# Reading a minibinder's interface with a HicB antitoxin

The starting design is a 69-residue minibinder modelled against a HicB family antitoxin from a type II toxin-antitoxin system of Gammaproteobacteria.

Target sequence: MLSYKGFLAQIEYEPKTDTLIGEVINAEDVLIFEGSSVKQLKQRFAAVIDDYLTMRSEEGLSNPRPLIGRFTVTLALEDQQKVVNAAAREDVGVQIWLNREIQELLSRFPDSRDCA

Starting design: ELRVVVREREREPGRVRYLVRLSRGGISMFFYVYKNSDNLEVLVGRAVERLGVDVAEAVERVREALRRQ

Folding the sequences together gives this model.
């Protein structure tokens, strides 16, 4: 996998076009790039990430951090059903619902950088 | 509703590379294409799978936006 500024990209060969296609796997949005050599692919990866961050800044959005952690939790079936039902009530996917609720929960705690 | 934005990013000998942004439902997708490249259907297909839109409609929307460039 390629890495740039904490973002990770998975690479596939596309026989229809005889090119390499990269897709970023840990961004909030979908980022895709292509190249005909490893050198070009690395350059285009960096370019799409830089353009993405620039466009978010121009739109007044916070620059996203790459997703750097994945936790696996084991839920009792009852709790799993509560999560599924809550997400369905709001017509969103379970992953989107969980990420939002965790961010809201975390907002009640001080920033870890202030603990120094 | 699907929004399509295209902008020129790089001129190469004999072709121009465009940055395409597709947006729907709070999700944005970014990729680069050449105006008349064979890979547009491949790239759009990978991108719109996440948006839940018809691939052929999205491809045509992108091609139309590229023609206006």

The binder's third strand pairs with the target's backbone at V30 and I32. Its sheet meets the target helix carrying R44, D51 and M55, while its first helix faces target strands bearing E12, E14, I21 and E23.

All structures and outcomes here are computed predictions, not assay results. Each mutant is made from, and compared with, the best design so far, called the incumbent. Replacements always refer to the binder.

## Y32Q/L43A

Q: What happens with glutamine at 32 in the third strand and alanine at 43 in the first helix?

A: The mutant ranks worse. Binder Y32 lay against target V48 and hydrogen-bonded to D51 and the A47 backbone, while binder L43 only grazed the target. The mutant has no reliable pose, so contacts cannot apportion the blame.

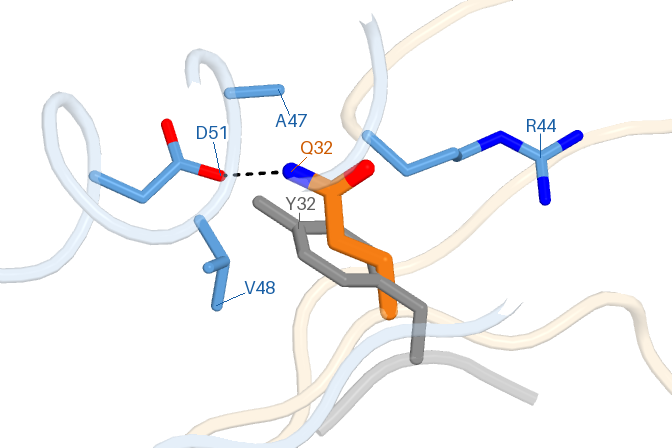
Y32Q near target R44, A47, V48 and D51, with the old side chain gray, the new orange and the target blue. Throughout, dashed lines are the polar contacts of just the one model drawn; the text counts only contacts that most of the models share.

## R7N/R46H

Q: How do asparagine at 7 in the first strand and histidine at 46 in the first helix fare?

A: Predicted binding is weaker. Histidine touches target I21 but loses arginine's contact with I32 and its salt bridges to E12 and E14. Binder position 7 had little contact to lose, though its effect is not isolated.

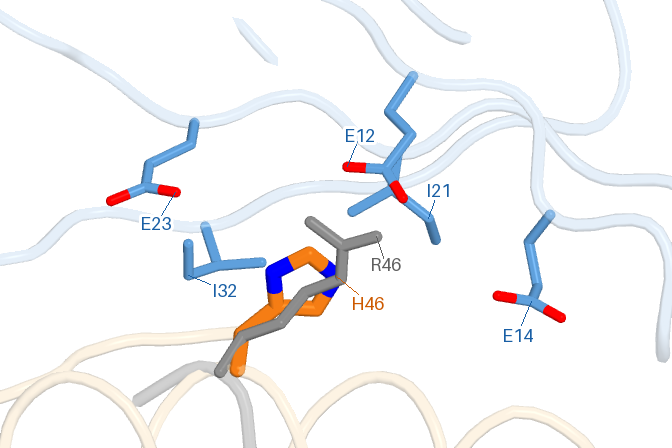
R46H with target E12, E14, I21, E23 and I32.

## R46V

Q: What does valine at 46 do on its own?

A: It is expected to hurt. Valine keeps only the contact with target I32. Short and uncharged, it cannot pair with the target's glutamates, which probably explains the loss.

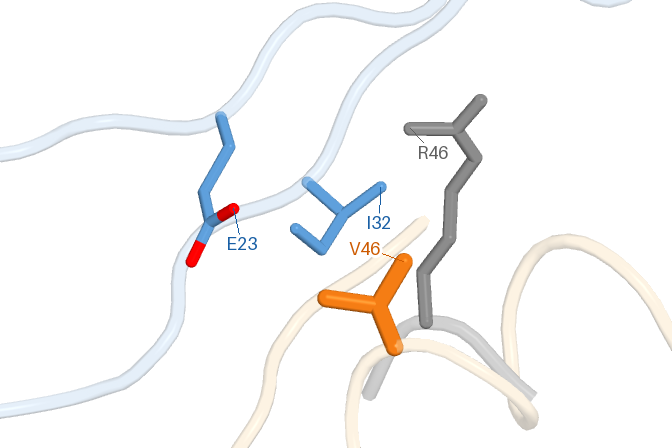
R46V with target E23 and I32, the old binder superimposed on the new pose.

## M29A

Q: What follows from trimming the third strand's methionine to alanine?

A: The mutant ranks better and becomes the incumbent. Alanine rests on target V30 as methionine did, and binder N39 gains hydrogen bonds to target T17 and T19. The local contacts do not explain the gain.

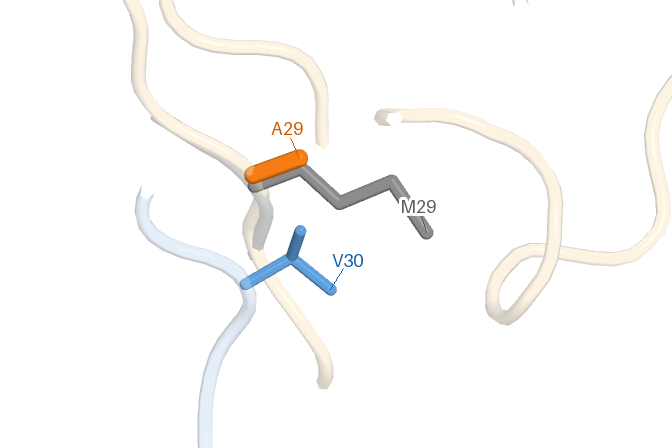
M29A beside target V30.

## R17Y

Q: How does tyrosine compare with arginine at 17 in the second strand?

A: It is predicted to destabilize the complex. Arginine sat near the like charge of target R44, whereas tyrosine lies against R44 and hydrogen-bonds to it. That looks favorable, so the contacts leave this result unexplained.

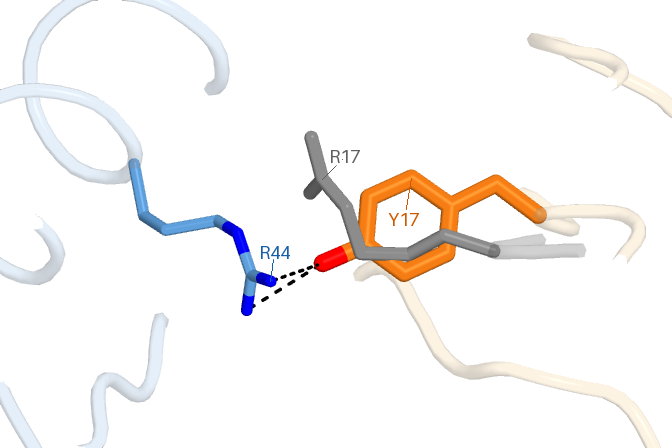
R17Y beside target R44.

## Y32I

Q: What if the third strand carries isoleucine at 32?

A: Predicted binding is stronger, and Y32I joins M29A in the incumbent. Tyrosine's hydrogen bonds give way to packing against target A47, V48 and D51. Nearby, binder R17 takes over the salt bridge to target D51 from binder R9, which now pairs with target E58, as does binder R7. A compact, nonpolar side chain that favors strands seems to suit this helix face.

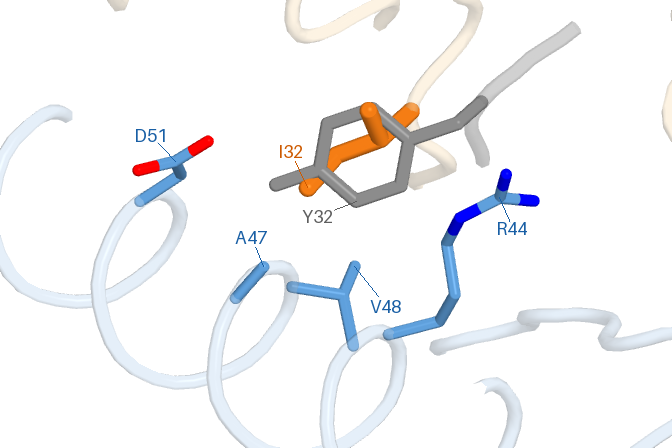
Y32I with target R44, A47, V48 and D51.

## R46K

Q: What is the effect of lysine at 46?

A: The mutant ranks worse. Lysine retains the packing against target I21 and I32 and the salt bridge to E12, but loses E14. Arginine's broad guanidinium group may span neighboring carboxylates better than lysine's amine.

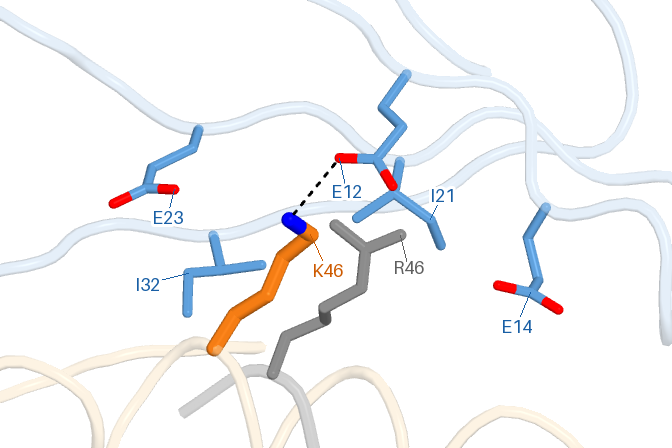
R46K with target E12, E14, I21, E23 and I32.

## S28L

Q: How does leucine fare in place of the third strand's serine?

A: Predicted binding is far weaker. The backbone pairing with target V30 persists and leucine adds contact with D29, but binder F30 loses its hold on target D29, as does binder L19 on target D51. The added bulk may unsettle its neighbors.

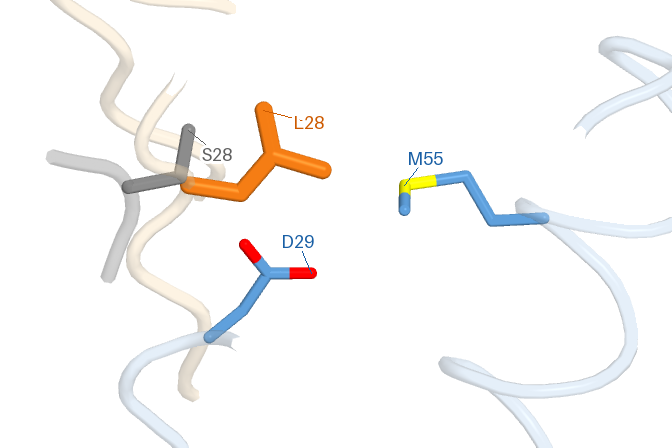
S28L with target D29 and M55.

## V42A

Q: What happens when valine at 42 in the first helix becomes alanine?

A: The ranking is about the same, and the incumbent stays. Valine sat against target E14 and I21, while alanine only brushes T17 and I21. That packing appears dispensable, or alanine's preference for helices may offset its loss.

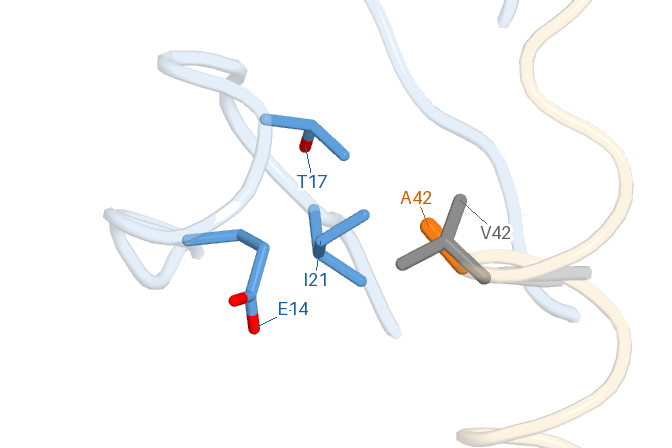
V42A with target E14, T17 and I21.

## I32R

Q: What does arginine do at binder position 32?

A: It is predicted to destabilize the complex greatly. Isoleucine fitted against target A47, V48 and D51, but the mutant cannot be placed with confidence. A long, charged side chain plausibly suits this partly nonpolar patch poorly, despite the nearby aspartate.

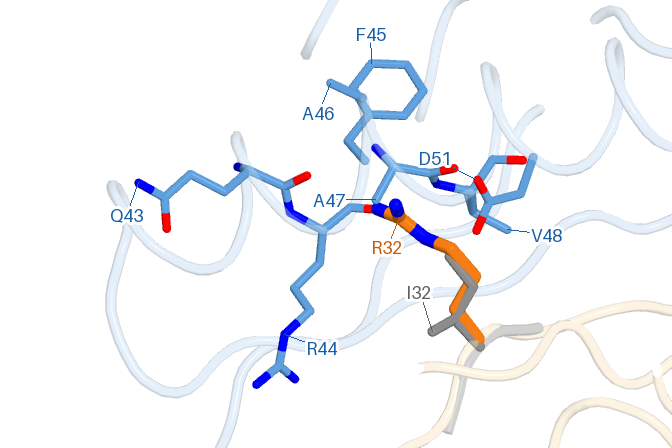
I32R overlaid on the earlier design's pose, with target Q43 through V48 and D51.

## F31L/V42T

Q: How do leucine at 31 in the third strand and threonine at 42 fare together?

A: They rank far worse. Leucine still meets target I32, as phenylalanine did, and threonine keeps target I21 but loses E14. The missing aromatic ring, the added hydroxyl or both could be responsible.

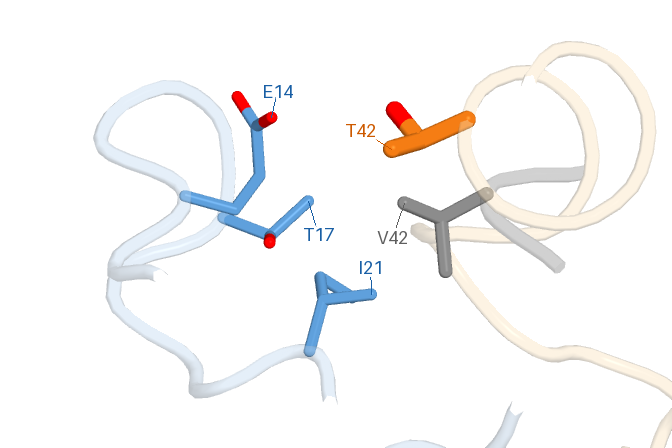
V42T with target E14, T17 and I21.

## Y34E

Q: What comes of exchanging the third strand's Y34 for glutamate?

A: The replacement is expected to hurt. Tyrosine leaned on target R44, whereas glutamate finds no lasting contact despite its complementary charge. The ring's broad surface seems more useful here than a possible ion pair.

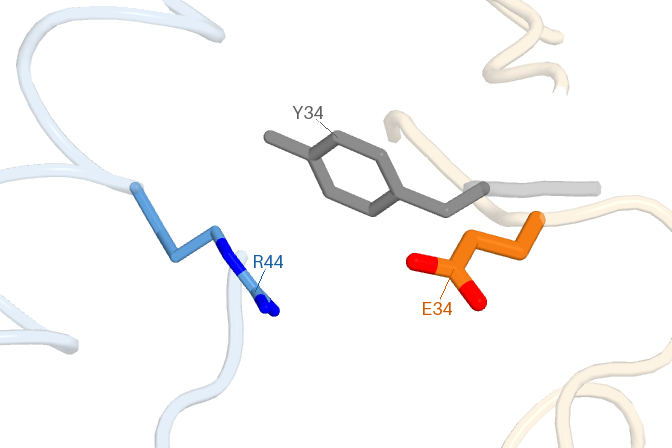
Y34E beside target R44.

## L43Y

Q: What if the first helix carries tyrosine at 43?

A: Predicted binding is weaker. Leucine lay against target F33 and E34. Tyrosine adds a hydrogen bond to E34 but loses F33, and a polar bond that competes with water may not repay that packing.

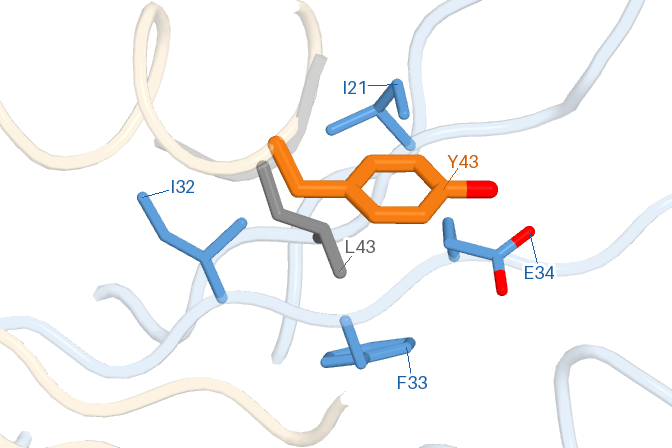
L43Y with target I21, I32, F33 and E34.

## S28Y

Q: How does tyrosine fare at 28?

A: The mutant ranks far worse. Like leucine, tyrosine keeps the pairing with target V30 and adds contact with D29. Elsewhere, salt bridges rearrange and binder Y34 parts from target R44. Both mutants suggest that large side chains here disturb the sheet's fit.

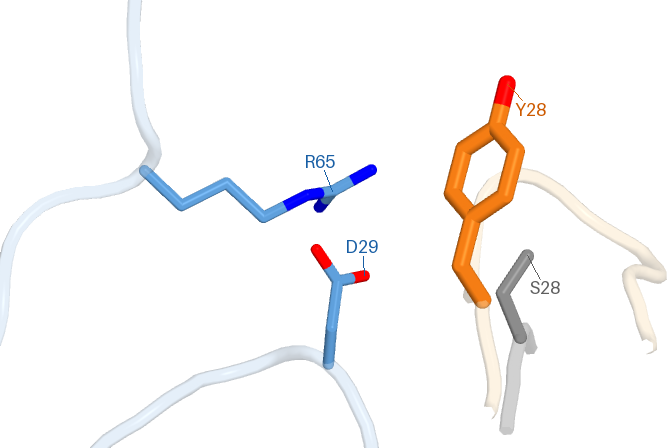
S28Y with target D29 and R65.

## V42N

Q: What does asparagine do at 42?

A: It is expected to hurt considerably. Asparagine touches target T17 instead of valine's E14 and I21. Since alanine gives up packing at no evident cost, the likelier problem is a polar amide beside target I21, or asparagine's poor fit in helices.

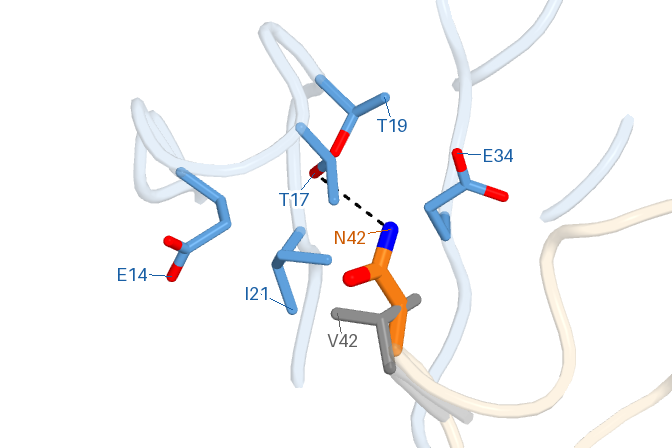
V42N with target E14, T17, T19, I21 and E34.

## N39V/R68A

Q: What happens with valine at loop position 39 and alanine at 68 in the second helix?

A: The pair is predicted to stabilize the complex, and both enter the incumbent. Valine keeps asparagine's packing against target E34 and adds T17. Binder position 68 has no persistent target contact before or after. This points toward valine, but no mutant separates the replacements.

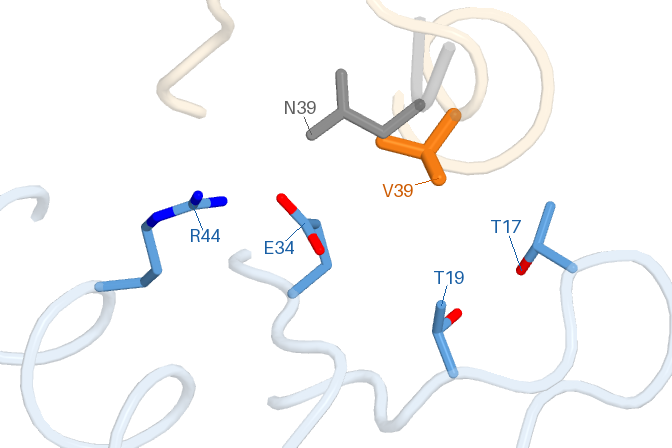
N39V with target T17, T19, E34 and R44.

## D38P

Q: How does proline compare with aspartate at loop position 38?

A: Predicted binding is essentially unchanged, so the incumbent stands. Either residue merely skims target T17, which suggests that this side chain adds little to the interface.

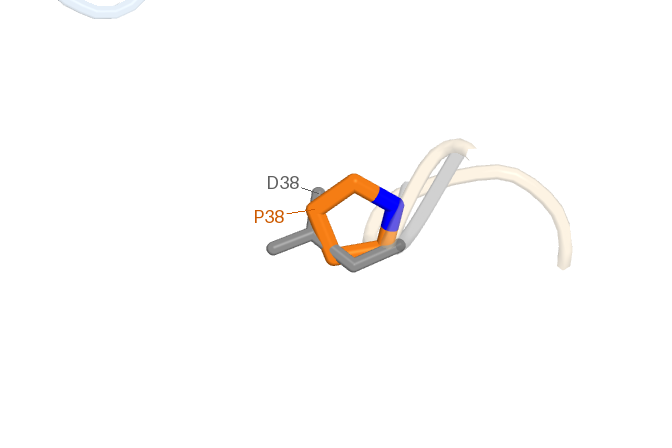
D38P, with no target residue near enough to draw.

## R9V/F30Y

Q: What follows from valine at 9 in the first strand and tyrosine at 30 in the third?

A: The mutant ranks worse. Valine still touches target D51 but forfeits the salt bridge to E58. Tyrosine preserves phenylalanine's backbone pairing and its contacts with target D29, L31 and Y52, yet loses M55. Either loss could matter.

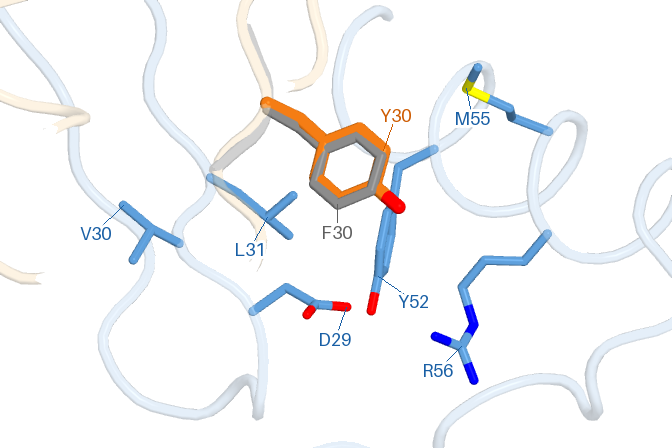
F30Y with target D29, V30, L31, Y52, M55 and R56.

## The resulting design

The best design carries M29A/Y32I/N39V/R68A. It ranks far better than the start, and its interface is predicted with confidence.

Final sequence: ELRVVVREREREPGRVRYLVRLSRGGISAFFIVYKNSDVLEVLVGRAVERLGVDVAEAVERVREALRAQ

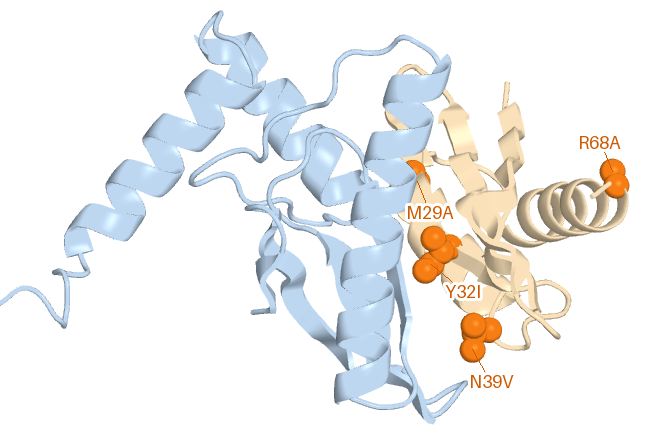
The final complex, with the target pale blue, the binder pale orange and the replaced side chains as orange spheres.

## What this target wants

The predictions favor a binder strand paired with the backbone of target V30 and I32. Along it, they prefer small residues at 28 and 29, isoleucine at 32 against target A47 and V48, and tyrosine at 34 against target R44. Phenylalanine remains at binder 30 and 31, though each is tested only alongside another replacement.

Around that strand, the favored design meets acidic residues with arginines. Binder R46 has the clearest support: in the final model it covers target I21 and I32 and pairs with E12 and E23. Binder R9, R17, R21 and R50 pair with target E58, D51, E59 and E23, respectively. Modest nonpolar side chains suit the binder's loop and first helix: valine or alanine at 42, leucine at 43 and, tentatively, valine at 39.

The predictions argue against bulk at binder 28, arginine and perhaps glutamine at 32, glutamate at 34, asparagine at 42, tyrosine at 17 or 43, and even lysine in place of R46.